The target is a DNA alkylation repair protein from Actinomycetes, or possibly one domain of it.

Target sequence: MTAADLVQSIRSALRDEADPELAPAQQAYMKSALPFLGVRVPGVRAVTRGLAREVTDTAVLRGTALVLWREAAFREERYAASALMALRPVRARLDMLDVHEEMIRTGAWWDHVDEVSHRLTETLDAHPAEMTPVLRTWSRDDDFWVRRASIISQLGRRGATDRELLATVIEPNLADTEFFIRKAIGWALRELGKTDPAWVRAFVESHELSPLSRREALKLL

Starting binder sequence: MTLEEYLEELRKIKEEVIEKAKNGENLVDAADKLFELLMDFGKEYIELVNQEFADIFGGLYEILKKFSKINAEEVLELIEKFEKFLEEKIAQ

Predicted complex (target, then binder):
Amino acid sequence: MTAADLVQSIRSALRDEADPELAPAQQAYMKSALPFLGVRVPGVRAVTRGLAREVTDTAVLRGTALVLWREAAFREERYAASALMALRPVRARLDMLDVHEEMIRTGAWWDHVDEVSHRLTETLDAHPAEMTPVLRTWSRDDDFWVRRASIISQLGRRGATDRELLATVIEPNLADTEFFIRKAIGWALRELGKTDPAWVRAFVESHELSPLSRREALKLL
Amino acid sequence: MTLEEYLEELRKIKEEVIEKAKNGENLVDAADKLFELLMDFGKEYIELVNQEFADIFGGLYEILKKFSKINAEEVLELIEKFEKFLEEKIAQ
Repeated sequence: MTAADLVQSIRSALRDEADPELAPAQQAYMKSALPFLGVRVPGVRAVTRGLAREVTDTAVLRGTALVLWREAAFREERYAASALMALRPVRARLDMLDVHEEMIRTGAWWDHVDEVSHRLTETLDAHPAEMTPVLRTWSRDDDFWVRRASIISQLGRRGATDRELLATVIEPNLADTEFFIRKAIGWALRELGKTDPAWVRAFVESHELSPLSRREALKLL
Repeated sequence: MTLEEYLEELRKIKEEVIEKAKNGENLVDAADKLFELLMDFGKEYIELVNQEFADIFGGLYEILKKFSKINAEEVLELIEKFEKFLEEKIAQ
């Protein structure tokens, strides 16, 4: 199966699942420049995973994801690209990092960036030595979506969270006025607080967090 | 959460905004609670999301981007719109 064949199959299947009555509300809620077909995210994932189930060629999966992303006529095509990048043959690979970066920078909204952040976690788990300096660099990027991705890159790691890395990616962003950065800081600290509340309390006491970040960080403590 | 539970949580936020405004207190935390409530609603009840809901959500997002300039009257206006929205959906 070629990338072009898979692109066509995914696009066709998404259109078959379309609900035009749902589409305007989804577009408005996401503030999306792209229209929607009206397919809910679980449906997009199911269709995409089903059609790509037998595809193990990483070049085919990567090429399909890039075409769906770059040439999207509907936002669900971008969700399908993200679902392809979550598949086992392409998961946790350093040679997919450029795709993840492109999706962060050009998606430039929370639905895309937060989904890609799971790919960063998987890559960090598999390649900590290579990913740690990347995330440090990204924490200082001019693009706040790249900075947000670095801040939330360890969500779900629980006790395995690298606290030094977490502090490193949060610290340059503490004075940022951007809402999505302040929320990201609070979110990352809240999640670590579920397994290491003492560390989070010490961090909050030793740094000047925005009121929003501080409230979120301590919400469950 | 049920629609009635969302309405109850919204009314708690409304009371918090009113009290903080009377006391000259910062509204960021209350406005953020409202934002999280709208986010949760939009995810859980996507079938009820329409242009009216999207305008309420978008309006609050713009208010929150201004942090130090959050105006109680603007926040209360959005709360009251969402309150009416929920009451209408409950009545259906």

All structures and binding outcomes described here are computed predictions, not measurements.

The first candidate makes the substitution D29E in helix 2 of the starting binder, where D29 rests against target R215 and forms a salt bridge with it. Carrying D29E, the binder is predicted to bind about as well as the start, which remains the current lead. The longer glutamate still touches R215 but loses the salt bridge, suggesting that this ion pair contributes little.

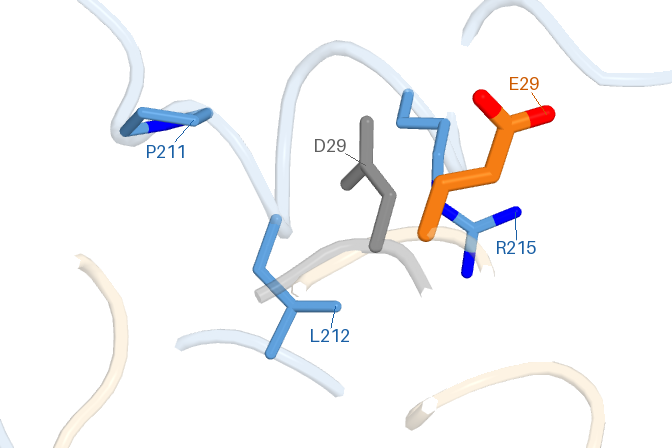
D29E beside target P211, L212 and R215, with the old side chain in gray, the new one in orange and target residues in blue. These views use one predicted model apiece and draw its polar contacts as dashes; a bond that most other predictions lack is treated as absent in the text.

A54Y enlarges a helix 3 alanine that sits against target A28. The computed verdict is reduced binding. The candidate cannot be placed reliably on the target, so its contacts are unknown, but a site that fits a methyl group may have no room for an aromatic ring.

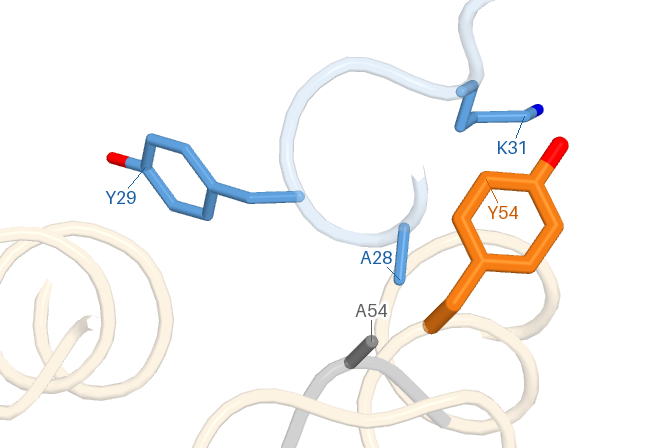
A54Y with target A28, Y29 and K31.

The next candidate combines M39L and V49Y. Binder M39, in helix 2, makes a backbone hydrogen bond to target Y29 and contacts target W110, while the loop residue V49 lies against target A25. Grafting both onto the current lead is predicted to loosen its grip. No dependable pose emerges. Branched leucine may fit less well than flexible methionine, or tyrosine may be too bulky, and the two effects cannot be separated.

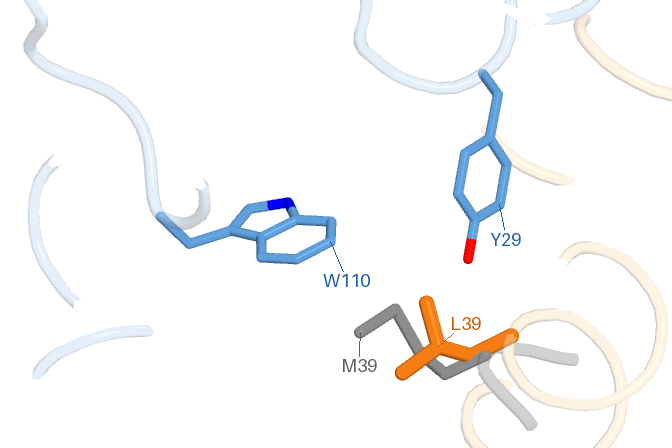
M39L with target Y29 and W110.

K33Q and A54W together alter a helix 2 lysine that grazes target R215 and the alanine facing target A28. The predicted verdict on the pair is reduced binding, and the binder's placement is uncertain. The result agrees with A54Y in suggesting limited space at binder position 54, although K33Q may also contribute.

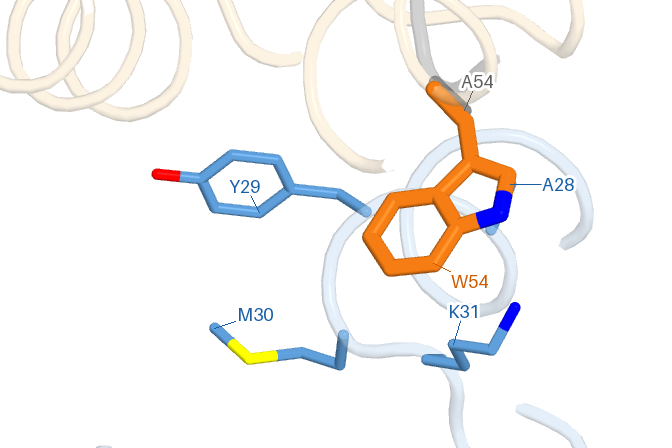
A54W with target A28, Y29, M30 and K31.

D32R reverses a charge in helix 2. Binder D32 forms salt bridges with target K183 and R215, touches target L212 and lies near the like-charged target E216. Carrying D32R, the design is expected to be a weaker binder than the current lead. No trustworthy pose is available, but arginine would probably turn attraction to the target's basic residues into repulsion, outweighing any benefit near E216.

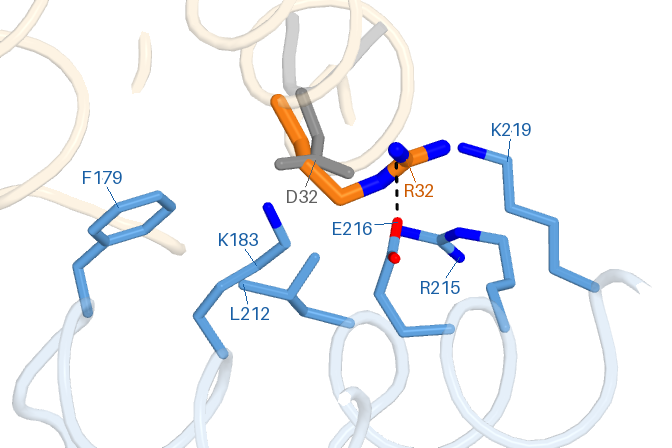
D32R with target F179, K183, L212, R215, E216 and K219.

E47D shortens an acidic loop residue that only brushes target R40. Grafting it onto the current lead leaves the predicted grip essentially unchanged, and the starting design stays in place. Binder D47 forms a salt bridge with R40, and binder V49 gains contact with target Y29. An ion pair on a loop may barely repay the cost of ordering and desolvating its side chains.

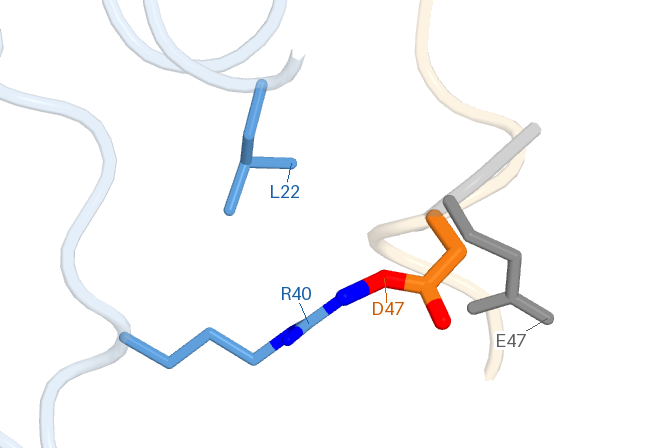
E47D with target L22 and R40.

G58F and Y61F both fall in helix 3. Binder G58 has no consistent contact with the target, whereas Y61 lies against target K31, W109 and F180. With both substitutions, the design is predicted to bind more strongly and becomes the current lead. F58 now contacts target K31, W109 and W110, and F61 meets target W110, F179 and F180. Elsewhere, binder D32 gains packing against target R215, binder E36 a salt bridge with target K219 and binder V49 a contact with target Y29, while binder M39 loses target W110. Fuller coverage of the target's aromatic patch is a plausible cause, though neither substitution can be credited alone.

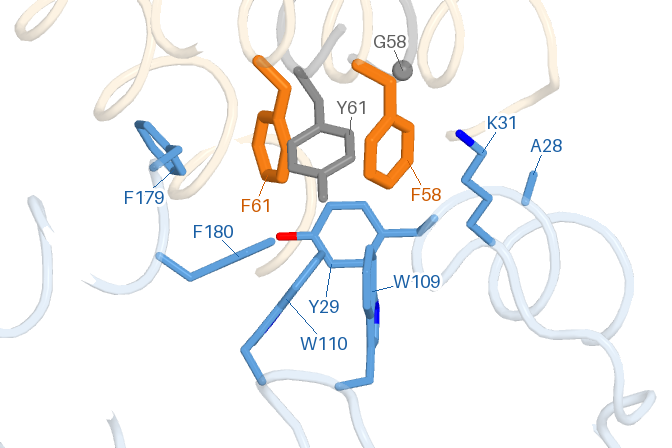
G58F and Y61F with target A28, Y29, K31, W109, W110, F179 and F180.

K65F replaces a helix 3 lysine that leans on target F179. The computed verdict is sharply reduced binding, and the substitution is dropped. The candidate has no reliable pose, so contacts cannot explain the loss. An aromatic neighbor on the target is evidently no guarantee that another ring will suit the site.

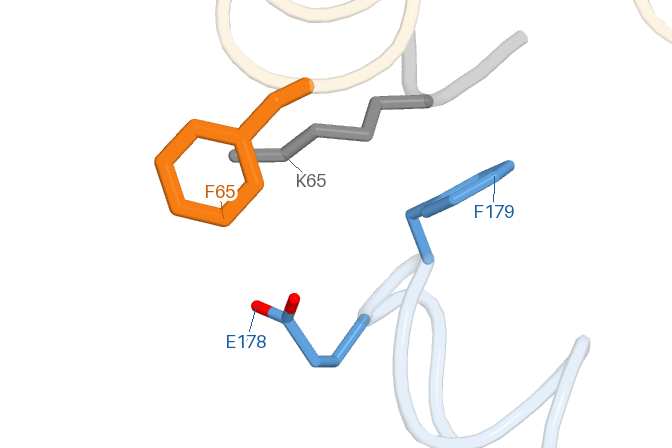
K65F with target E178 and F179.

F67Q changes a loop phenylalanine that touches target F179 and R182 in the starting design but has no stable contact in the current lead. Grafting it on improves the modelled grip, and F67Q is carried forward. Q67 lies against target R182, while binder F57 loses a contact with target W110. A polar amide probably suits this charged neighborhood better than a hydrophobic ring with no steady partner.

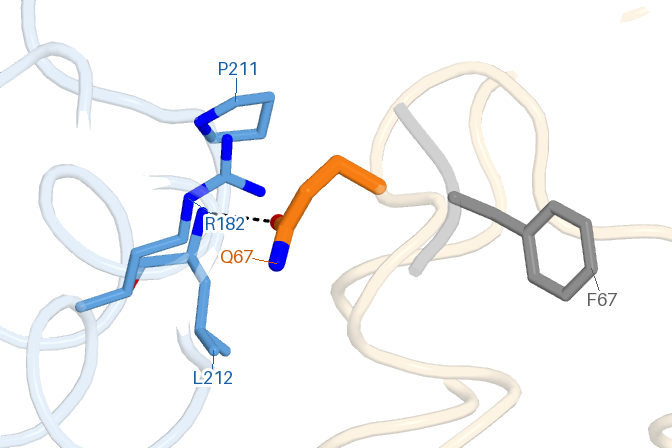
F67Q with target R182, P211 and L212, the previous binder superimposed on the new pose.

E47R reverses the charge of the loop glutamate that grazes target R40. Carrying E47R, the design is predicted to be a stronger binder and takes over as the current lead. R47 forms a salt bridge with target D19 and rests on target L22, although it also lies near the positive R40. Arginine's ability to supply both an ion pair and nonpolar packing appears to outweigh that repulsion.

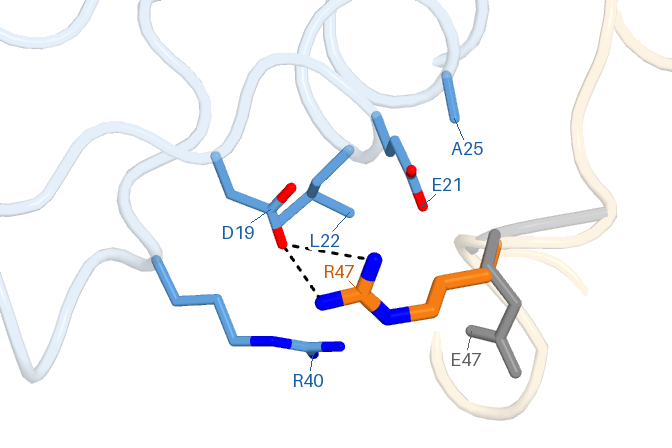
E47R with target D19, E21, L22, A25 and R40.

R47D and V49I replace that arginine, with its links to target D19 and L22, and the loop valine lying against target A25 and Y29. The predicted verdict is greatly reduced binding, and neither is kept. D47 pairs with target R40 instead, and I49 hardly touches A25 and Y29. Binder I46 loses contact with both of those target residues, and binder F58 loses Y29. Giving up the arginine probably explains part of the loss, and the larger isoleucine may also displace the loop.

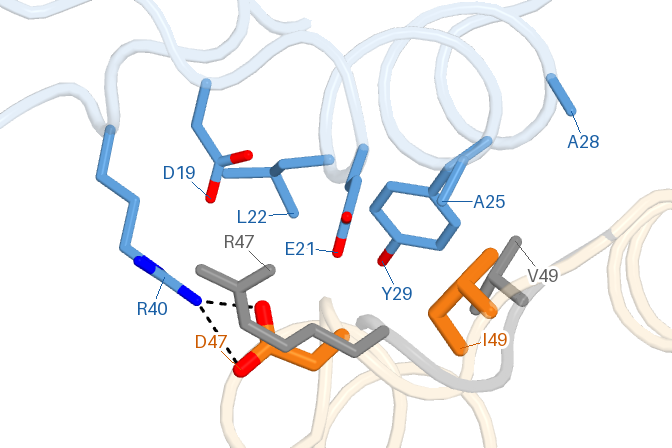
R47D and V49I with target D19, L22, A25, Y29 and R40.

F57L trims a helix 3 side chain that contacts target Y29. Grafting it onto the current lead tightens the predicted grip, and the substitution is retained. L57 keeps the contact, and binder M39 now also packs against Y29. The smaller leucine may allow neighboring side chains to settle more closely around the target's tyrosine.

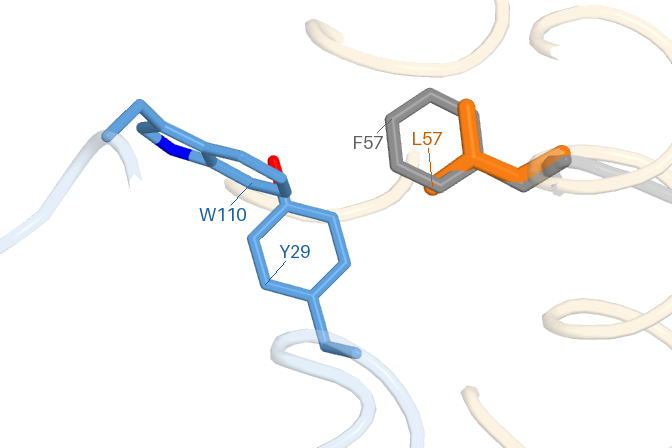
F57L with target Y29 and W110.

Q51I alters a helix 3 glutamine in marginal contact with target A28. With this substitution, the binder is expected to bind more weakly than the current lead, which stands. I51 is just as marginal, so the contacts do not explain the result. One possibility is that the hydrophobic side chain remains unfavorably exposed.

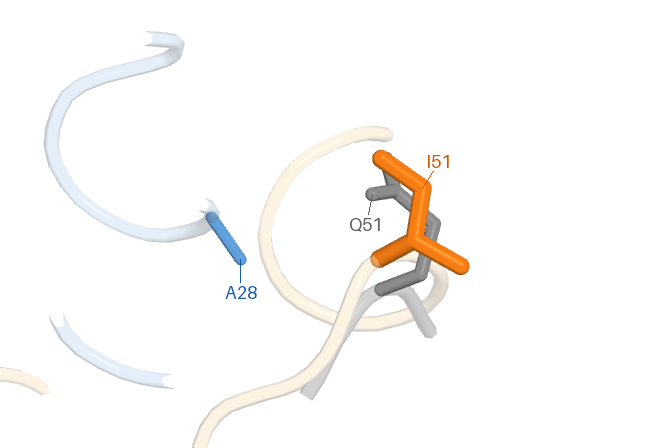
Q51I with target A28.

D29Y and K65Y introduce two tyrosines. Binder D29 contacts target R215 and forms a salt bridge with it, while binder K65 now only skims target T177, E178 and F179. The computed verdict is essentially unchanged binding, and the pair is not adopted. Binder Y29 lies against target P211 and R215 without the salt bridge, and Y65 contacts target E178 and F179, with a hydrogen bond to E178. Gains and losses may cancel. That hydrogen bond could also help explain the contrast with K65F, although the surrounding sequence differs.

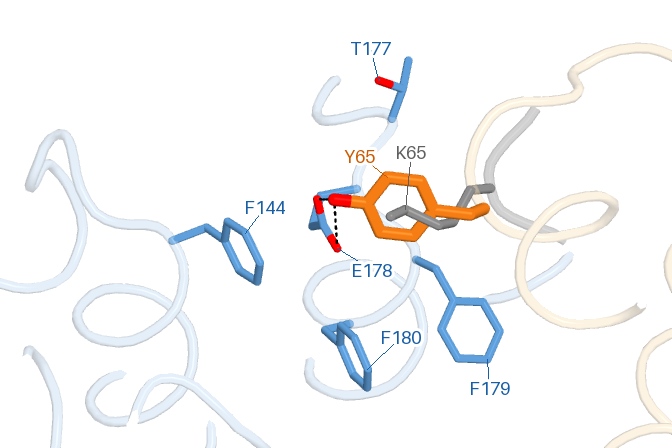
K65Y with target F144, T177, E178, F179 and F180.

D32K replaces the helix 2 aspartate, which in the current lead forms salt bridges with target K183, R215 and K219 and lies against target L212 and R215. Grafting it on is predicted to loosen the grip severely, and D32 is kept. The binder adopts a different pose in which K32 has no lasting target contact. Together with D32R, this suggests that the target's basic cluster repels a positive charge here.

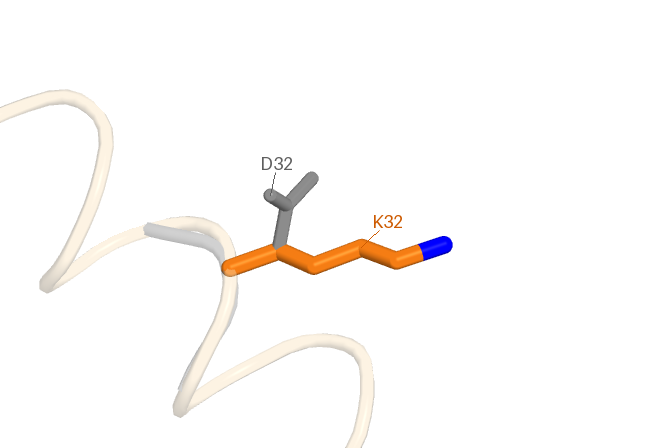
D32K, with the previous binder superimposed on the new pose.

F35M and K65Q change a helix 2 phenylalanine resting on target F179 and the helix 3 lysine that skims target T177, E178 and F179. Carrying both, the design is predicted to be a stronger binder and becomes the current lead. M35 maintains the F179 contact, and Q65 only brushes E178. Binder D32 gains a salt bridge with target R182, binder D29 shifts its packing from target R215 to P211, and binder K33 approaches the like-charged R215. Binder V28 loses target P211 and L212. Flexible methionine may let helix 2 reseat, but its effect cannot be distinguished from that of K65Q.

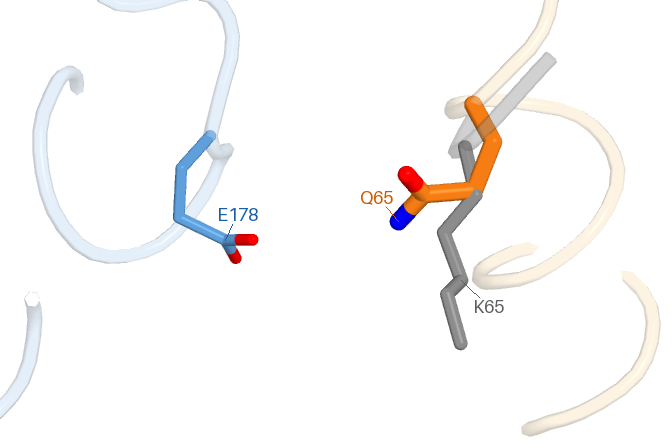
K65Q with target E178, the previous binder superimposed on the new pose.

V28S and Q67R affect a helix 2 valine that grazes target R182 and the loop glutamine, which now rests on target T177. The predicted verdict is about the same binding, so the current lead stays. S28 makes no persistent contact, and R67 keeps the contact with T177. Both positions seem to tolerate these polar residues, unless opposing effects cancel.

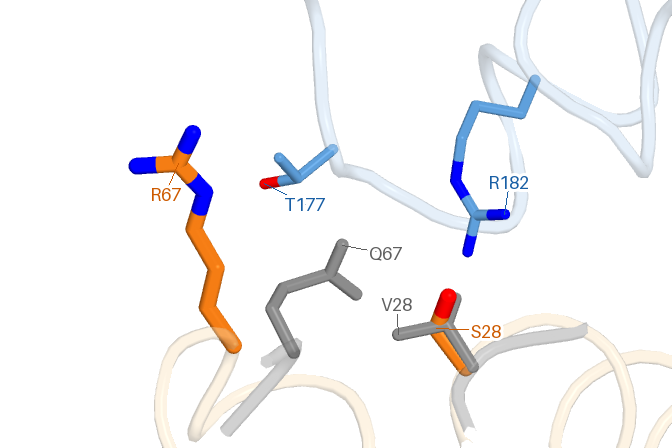
V28S and Q67R with target T177 and R182.

V49R and F53L replace the loop valine against target A25 and Y29 and a helix 3 phenylalanine that now scarcely reaches Y29. Grafting the pair onto the current lead loosens its modelled grip, and neither is kept. Both new residues contact target Y29, and binder F61 gains target W110. However, R49 does not hold target A25, binder I46 loses target L22 and A25, and binder M39 loses its backbone hydrogen bond to Y29. A larger residue at position 49 may disturb the loop, which would fit the V49Y and V49I candidates, although each includes a second substitution.

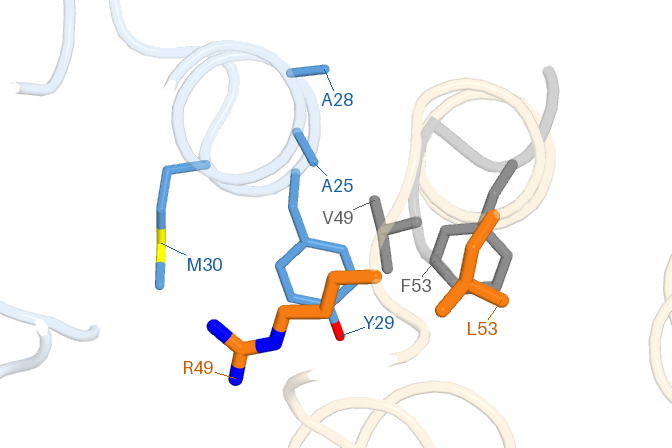
V49R and F53L with target A25, A28, Y29 and M30.

The best design overall carries F35M, E47R, F57L, G58F, Y61F, K65Q and F67Q. It is predicted to bind far better than the start, and its interface is modelled with confidence.

Final binder sequence: MTLEEYLEELRKIKEEVIEKAKNGENLVDAADKLMELLMDFGKEYIRLVNQEFADILFGLFEILQKQSKINAEEVLELIEKFEKFLEEKIAQ

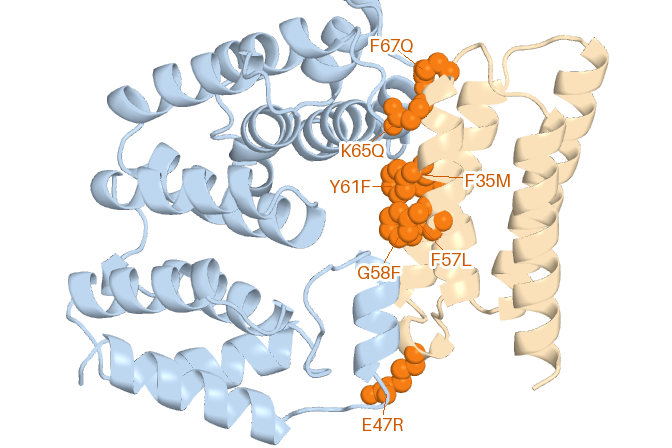
The whole final complex, with the target in pale blue, the binder in pale orange and side chains that differ from the start as orange spheres.

Against this target, the predictions favor a hydrophobic center flanked by complementary charges. Binder M35, M39 and L64 gather around target F179, F61 meets target F180, and F58 covers target Y29, K31 and W109. Binder M39 also contacts target W110 and makes a backbone hydrogen bond to target Y29, beside which leucine is preferred to phenylalanine at binder position 57. The support for F58 with F61, and for M35 with Q65, applies to each pair jointly.

On one flank, the predictions favor acidic residues in helix 2, where binder D29, D32 and E36 face target R182, K183 and R215. The evidence is clearest for D32, while the salt bridge from D29 appears dispensable. Nearby, binder position 67 does better with a polar side chain than with phenylalanine. On the other flank, arginine is favored at binder position 47, reaching target D19 and L22, with the aliphatic I46 and V49 seated against target A25 and Y29.

The predictions disfavor a positive charge at binder position 32, large aromatic residues in place of A54, isoleucine at 51 and phenylalanine at 65. Enlarging binder V49 also appears unfavorable, though that inference rests only on paired substitutions.